# A minibinder on the methionine-rich face of PCu(A)C

The surface that this binder covered on the Gemmatimonas copper chaperone PCu(A)C was made of strands rich in methionine and histidine, bordered by loops and dotted with charged side chains. The binder was a miniprotein of 91 residues. All structures and outcomes described here were predicted by computation, and none was measured.

Target sequence: MSACATAEPPPSGRIVTSAWARPADSGATGGAYLTILNADSVAVELVSASSPVAVATEVHETMEHDGMSHMMPRTTVPIAPRDSMVMKPGGLHLMLMQLTRALVVNDTIPMTLRFSRGDSVMVRIPVVSP

Starting binder: GAVPESLREQLLEQIKDRLPPELREALESPRYRVLFRAGRPVPEGRRVRVLRVRPIPPPEPGAKFRGALILARDLETGEERRFFLSLYPVQ

Folding the sequences together gives this model.
């Protein structure tokens, strides 16, 4: 086996994976998705998100009502200890309202996620074609 | 950010005639919840004048999002403020 025998520290805090965003025009609404692992033994909530590429960023959830999809804002989203929150089309997502520039394939979007315990995570989210 | 109650009343009064028909019908219906959010924190008691209301399209095809961006003038500071409206069904 060629794998290096480097011991990884146990994960802690909030760890973001599987991030991606749709392309979109300046002034339009963008959508972004990611997974957040809460690697700690205590529950947290995602309480806000922000990015300079949008006037506002909110977490929304897509739900079905009477056979139609509706998007509803979520002011907070709980993440159980040692568990993940998954954002995906048809579920939770980051809604980027009024983009300040176009999002084009191969760009990255800076995103800051803030949690109820006062910590934050900054990630770069790739823009990919659907 | 949450919007103070006095500001919520101001926004409701000033936007009702500026919404596209679909959003106006939803705003006037008891079957929809009305939620306002502010871009920046707004002190209690602040007065604003709504300048423009723009519908916000959904970020993905096939989904319904009934929302609008509200551009307003802060009557104390003269600066522009942005508010966001969402209308979604109640059960």
């Amino acid at each position: 086996m060629s794998a290096c025998a480097t011991a990884e520290p146990p994960p802690s805090g909030r760890i973001v994976t599987s991030a991606w965003a749709r392309p979109a025009d300046s002034g339009a609404t963008g959508g972004a998705y990611l997974t957040i692992l809460n690697a700690d033994s205590v529950a947290v909530e995602l309480v806000s998100a922000s990015s300079p590429v949008a006037v506002a960023t909110e977490v929304h959830e897509t739900m079905e009502h009477d056979g139609m999809s509706h998007m509803m804002p979520r002011t907070t989203v709980p993440i159980a200890p040692r568990d993940s929150m998954v954002m995906k089309p048809g579920g939770l997502h980051l809604m980027l309202m009024q983009l300040t520039r176009a999002l084009v394939v191969n760009d990255t979007i800076p995103m800051t996620l803030r949690f109820s315990r006062g910590d934050s995570v900054m990630v770069r989210i790739p823009v990919v074609s659907p | 950010g949450a919007v103070p109650e006095s500001l919520r009343e101001q926004l409701l009064e000033q936007i009702k005639d500026r919404l596209p028909p679909e959003l106006r019908e939803a705003l006037e219906s008891p079957r929809y919840r009305v939620l306002f959010r502010a871009g920046r924190p707004v002190p209690e008691g602040r007065r604003v004048r709504v300048l423009r209301v723009r519908p916000i399209p959904p970020p993905e095809p096939g989904a319904k999002f009934r929302g609008a961006l509200i551009l307003a003038r802060d009557l104390e500071t003269g600066e522009e403020r942005r508010f966001f409206l969402s209308l979604y069904p109640v059960q």

At the start, the binder's first and fourth strands lay against target residues including V55, E58, P73 and M97. A binder loop, with contacts from I56 to F65, reached the target's R22, T29, M71 and M95. Each mutant was made from the best design so far and compared with it, and mutated positions always refer to the binder.

## The strand bearing target V55 and E58

The first mutant changed R to F at position 37, where the arginine had rested against target E58 and formed a salt bridge with it. It ranked far lower than the starting design, and no reliable pose emerged. A phenyl ring cannot pair with a carboxylate, so the lost polar partnership was the likely cause.

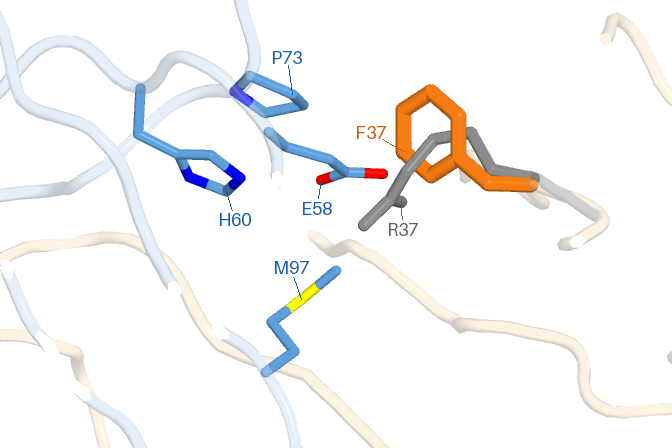
R to F at position 37, laid onto the earlier pose near target E58, H60, P73 and M97, with the old side chain gray, the new one orange and target residues blue. Only one of the repeated predictions is pictured each time, with dashes for its possible hydrogen bonds; the discussion ignores those that don't recur across predictions.

The next mutant combined L to D at position 23, in the second helix, with G to P at position 39, in a loop. Neither original residue had made a lasting contact with the target. Computed binding went up, and both mutations were carried forward. P39 settled against target V55, while binder R82 gained a hydrogen bond to target Q98 and binder Q91 reached target M63. Proline may have stiffened the loop while adding a nonpolar contact, but its share could not be separated from that of D23, which stayed off the interface.

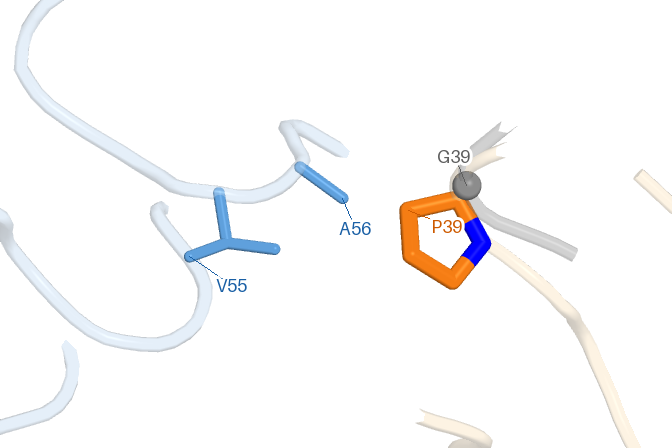
G to P at position 39, beside target V55 and A56.

In this new background, binder R37 paired with target E58 and also leaned on target P73. Changing R to I at position 37 was predicted to be very harmful, and the binder could not be placed with confidence. Isoleucine offered hydrocarbon for the proline but nothing for the glutamate, which probably mattered more.

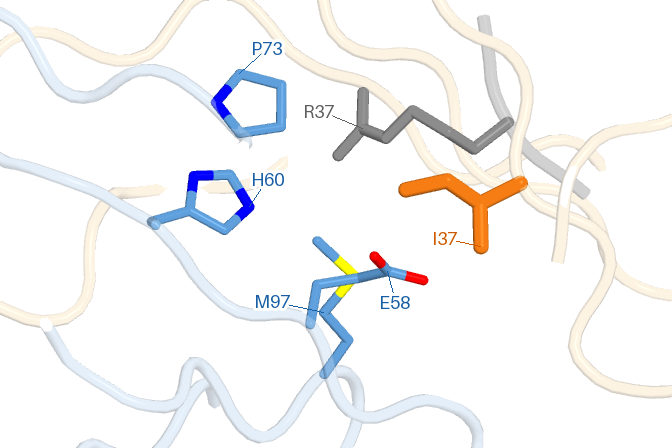
R to I at position 37, with target E58, H60, P73 and M97.

## The strand edge at target S69 and the charged sites

Another mutant carried K to N at position 64 and V to Y at position 90. K64 had touched target M68 and made backbone hydrogen bonds with target S69 and M71, whereas V90 had only grazed target H65. The pair scored far below the best design so far. N64 kept the backbone bond to M71 and hydrogen-bonded to target H70 and the S69 backbone, but the M68 contact and the backbone-to-backbone pairing with S69 were gone. Y90 found no stable partner, and binder S86, P89 and Q91 lost contacts, although binder A63 and F84 gained some. Either an altered strand edge or a disturbed binder tail could have been responsible.

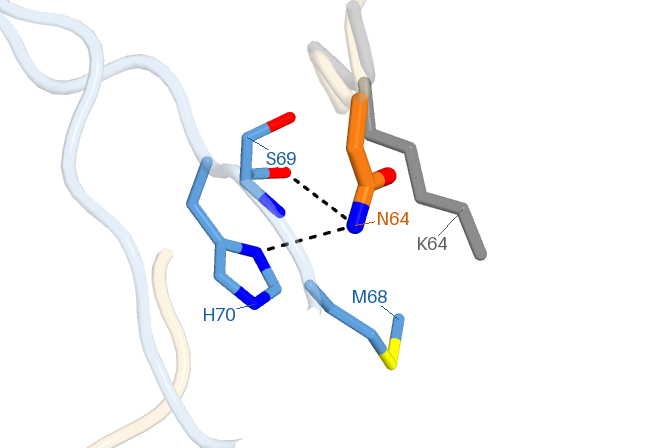
K to N at position 64, beside target M68, S69 and H70.

R to F at position 37 was then tried in the design carrying D23 and P39, removing the arginine that met target E58 and P73. Computed binding went down sharply, again with no dependable pose. The added contact at target V55 apparently could not make up for the salt bridge.

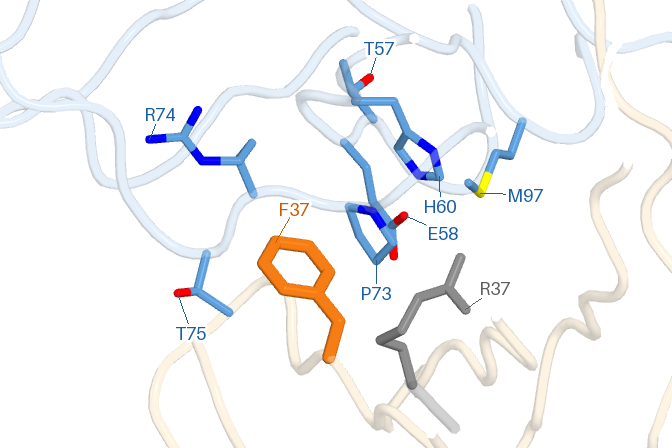
R to F at position 37, among target residues including E58, H60, P73 and M97.

Binder E60, initially paired with target R22, by now donated its carboxylate to a hydrogen bond with target Y33 and lay against target P89. The mutant with E to R at position 60 ranked far lower, and no convincing complex was predicted. A longer, positive side chain may have disrupted the Y33 bond and been repelled by target R22.

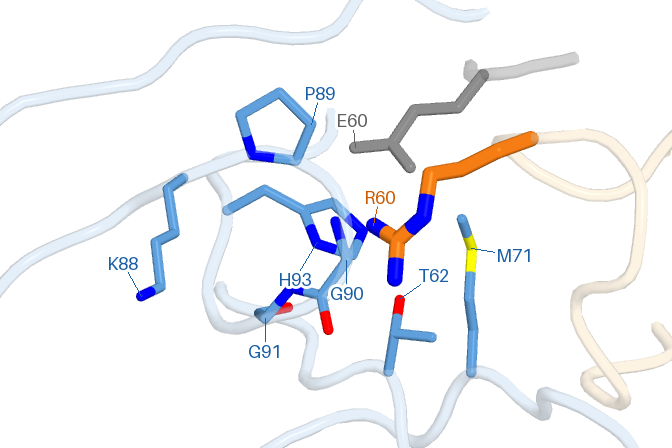
E to R at position 60, laid onto the earlier pose near target M71, K88, P89 and H93.

## The binder's prolines and the patch around target M95

R to F at position 37 was next paired with P to S at position 59. The arginine had engaged target E58 and P73, and the proline had nestled among target T29, M71 and M95. This combination was predicted to be strongly harmful and left the binder's placement uncertain. Because the phenylalanine had done similar damage alone, little could be learned about the serine.

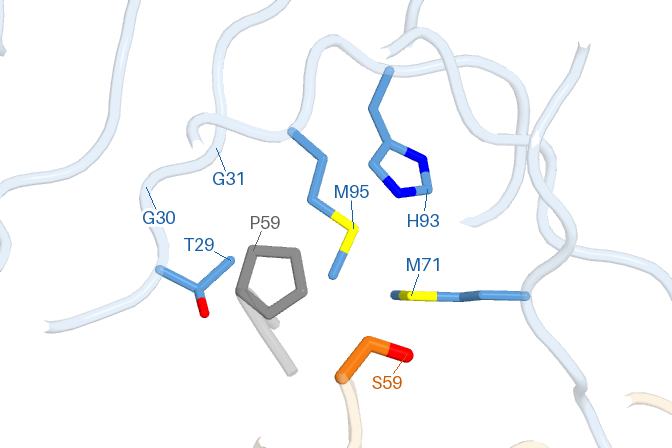
P to S at position 59, laid onto the earlier pose near target T29, G30, G31, M71 and M95.

Two prolines were replaced together, by P to W at position 39 and P to L at position 89. The first had rested on target V55 and the second on target H65 and H70. The mutant scored far below the best design so far and gave no trustworthy pose. Extra bulk or lost backbone rigidity at either site might have explained it.

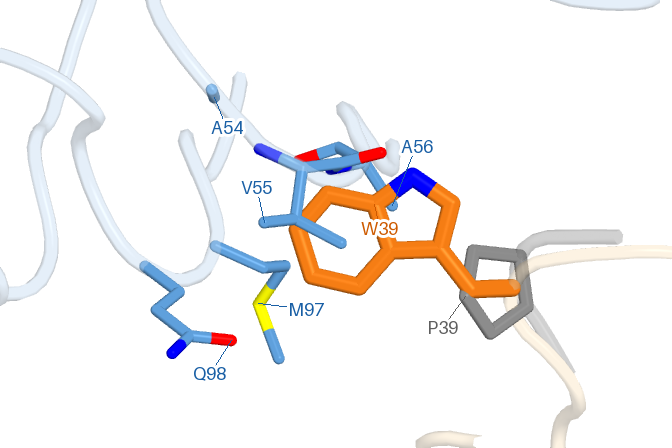
P to W at position 39, laid onto the earlier pose near target V55, A56, M97 and Q98.

P to F at position 59 came with K to D at position 64. These replaced the proline lying on target T29, M71 and M95 and the lysine running along target M68, S69 and M71. Computed binding went down. F59 spread across target R22, G31, M71, H93 and M95 but left T29, and D64 lost the backbone bond to M71. Binder P57 also lost its bond to target T29, and binder Q91 left target M63. The larger ring may have shifted the loop at the expense of hydrogen bonds, though the aspartate could also have contributed.

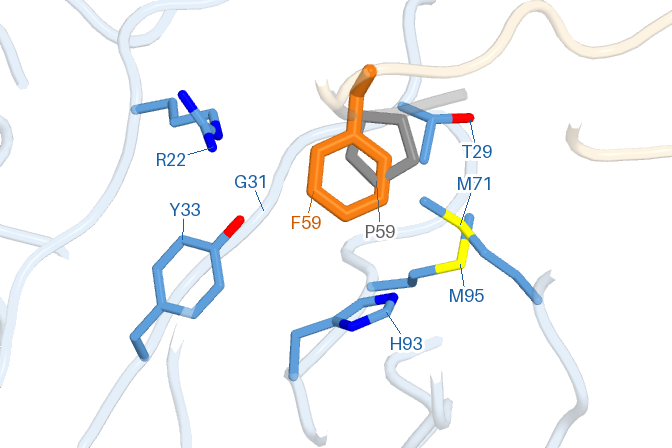
P to F at position 59, with target R22, T29, G31, M71, H93 and M95.

The following mutant joined P to E at position 57 with K to V at position 64. P57 had bonded through its backbone to target T29, while K64 had touched target M68 and paired with the backbone of S69 and M71. It ranked higher and became the best design so far. V64 preserved those contacts and added packing against target H70, whereas E57 only brushed T29. Between them, binder P58 reached target M71, and binder P59 gained target G30 and G31. Valine favors an extended backbone and may have suited the strand edge better than lysine, asparagine or aspartate, but no mutation at position 64 was tested alone.

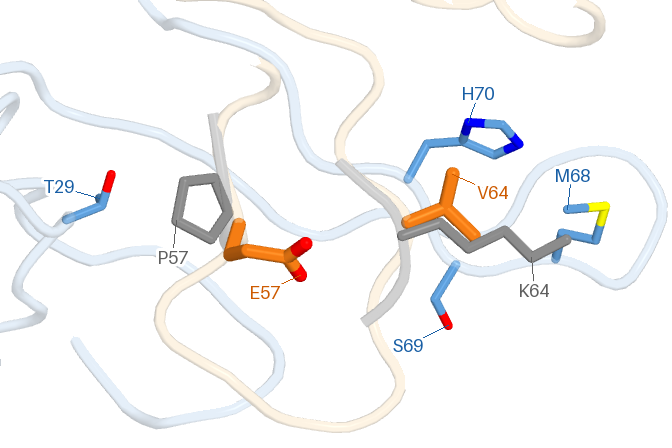
K to V at position 64 and P to E at position 57, with target T29, M68, S69 and H70.

P to H at position 59 was then combined with Y to F at position 88. P59 had fitted against target T29, G30, G31, M71 and M95, and Y88 had covered target M72 and P73. The mutant scored below the best design so far. Both new residues kept those contacts, and H59 added packing on target H93 and a hydrogen bond to target Y33. The contacts therefore did not explain the decline, although losing proline's rigidity was one possibility.

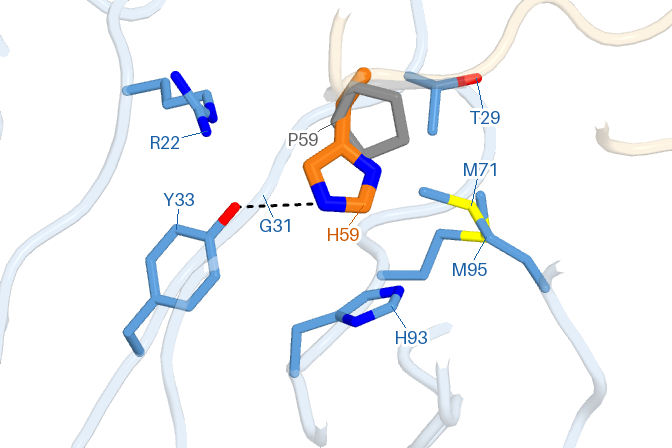
P to H at position 59, with target T29, G31, Y33, M71, H93 and M95.

## The binder's strands and tail

A to H at position 68 altered a residue of the third strand that had no regular contact with the target. The mutation was predicted to be helpful and was kept. H68 made no such contact either, but binder A63 gained target S69 and binder P59 lost target M71. The effect was presumably indirect, and the contacts gave no clear reason for it.

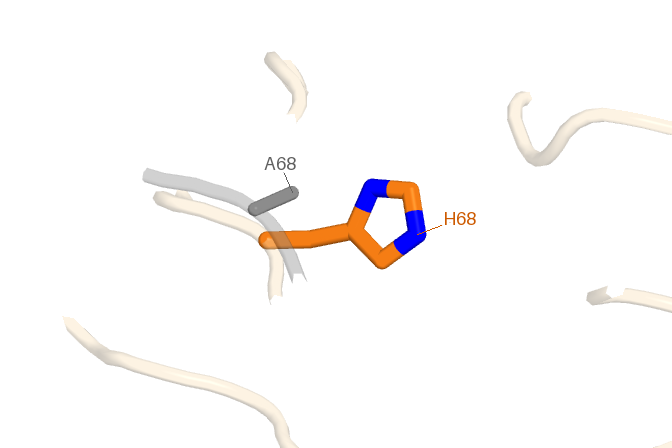
A to H at position 68, with no target residue close enough to be drawn.

R to H at position 37 was accompanied by V to Y at position 90. R37 had held target E58 and P73, and V90 had been just within reach of target H65. Computed binding went down steeply. H37 touched and hydrogen-bonded to E58, but without the salt bridge or the P73 contact. Y90 only skimmed H65, and binder F84 gained target V55. A shorter, mostly neutral histidine was probably a poor substitute for arginine, although the tyrosine had also appeared in an earlier mutant that ranked far lower.

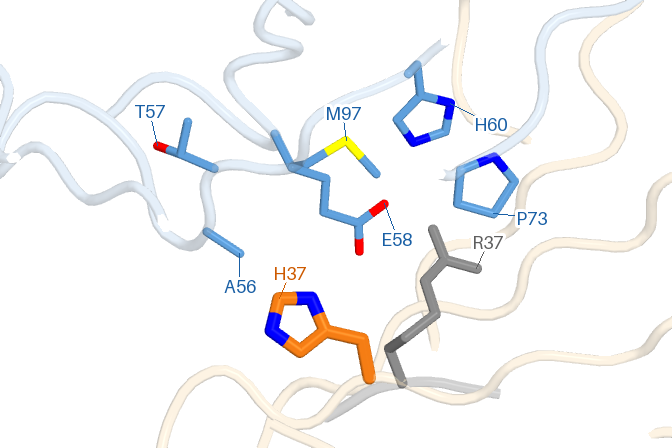
R to H at position 37, with target E58, H60, P73 and M97.

## The binder loop between target Y33 and H70

One mutant carried E to D at position 57 and E to N at position 60. In the best design so far, E57 made a backbone hydrogen bond to target T29, and E60 met target Y33 and P89. The pair ranked lower. D57 retained its bond and binder Q91 reached target M63, but N60 made only glancing contact with target R22, Y33 and M71. The shorter, uncharged side chain at position 60 seemed the likelier cause.

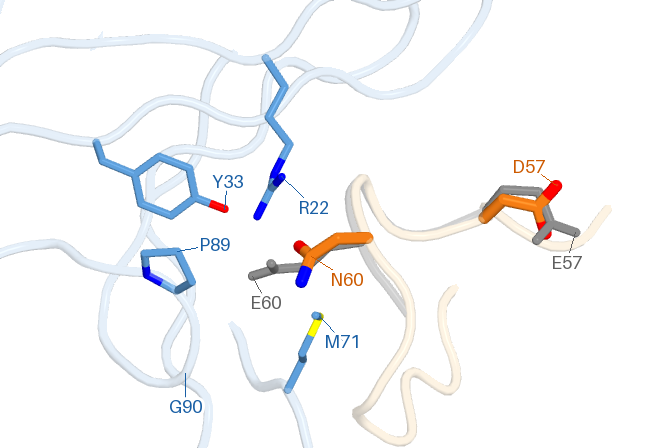
E to N at position 60 and E to D at position 57, with target R22, Y33, M71 and P89.

E to N at position 60 was also paired with Y to S at position 32, replacing the glutamate at target Y33 and P89 and a tyrosine that scarcely met target H70. These mutations were predicted to be harmful. S32 had no persistent contact, N60 traded the glutamate's partners for a hydrogen bond to target R22, and binder Q91 again reached target M63. The two declines sharing N60 suggested a preference for glutamate, without isolating it.

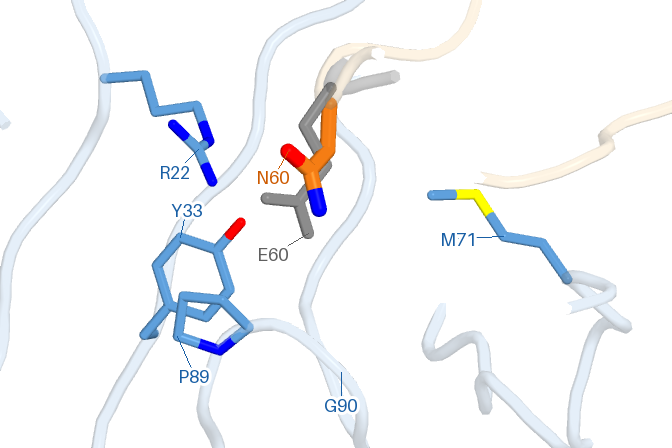
E to N at position 60, with target R22, Y33, M71 and P89.

A to L at position 63 enlarged a residue tucked against target S69, H70 and M71. The mutant scored below the best design so far. L63 kept only M71, binder P58 lost target M71, and binder P59 exchanged target G30 for M71. Binder V64 and Q91 picked up target M68 and M63, respectively. Leucine was probably too large to sit as closely against the strand as alanine had.

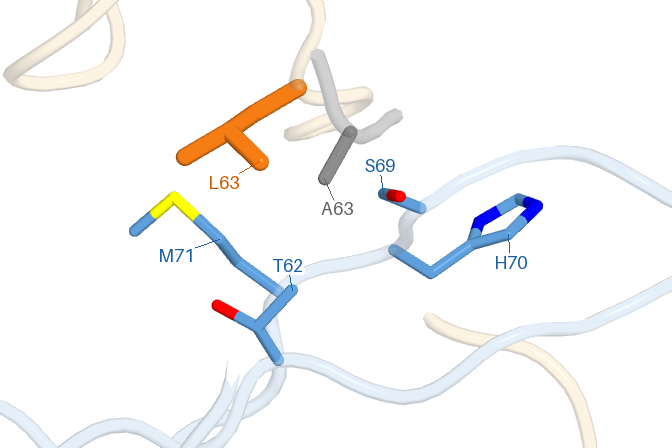
A to L at position 63, with target T62, S69, H70 and M71.

## The whole interface

The best design overall ranked far higher than the start and had a confidently predicted interface. It carried L to D at position 23, G to P at position 39, P to E at position 57, K to V at position 64 and A to H at position 68.

Final binder: GAVPESLREQLLEQIKDRLPPEDREALESPRYRVLFRAPRPVPEGRRVRVLRVRPIEPPEPGAVFRGHLILARDLETGEERRFFLSLYPVQ

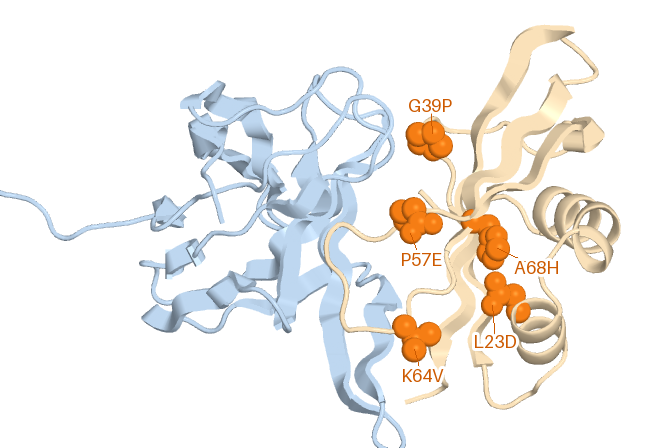
The final complex, with the target pale blue, the binder pale orange and the side chains that differ from the start as orange spheres.

The predictions favored two charged anchors on the binder: arginine at position 37 for target E58, and glutamate at position 60 for target Y33, near R22. They also favored a loop of compact side chains, with P59 against target T29 to G31 and M95, and a small A63 and a branched V64 along target S69 to M71. Proline at position 39 appeared to suit target V55, though the evidence at positions 39, 59 and 64 came only from paired mutations. The binder's aromatic F65, F84 and Y88 covered target methionines, and its P89 lay on target H65 and H70, but none of these was tested alone.

The predictions argued most clearly against a nonpolar residue at position 37, a positive charge at position 60 and, less severely, extra bulk at position 63. Mutants with larger rings at position 59 touched more of the target yet ranked lower, so added contact alone was a poor guide to computed binding.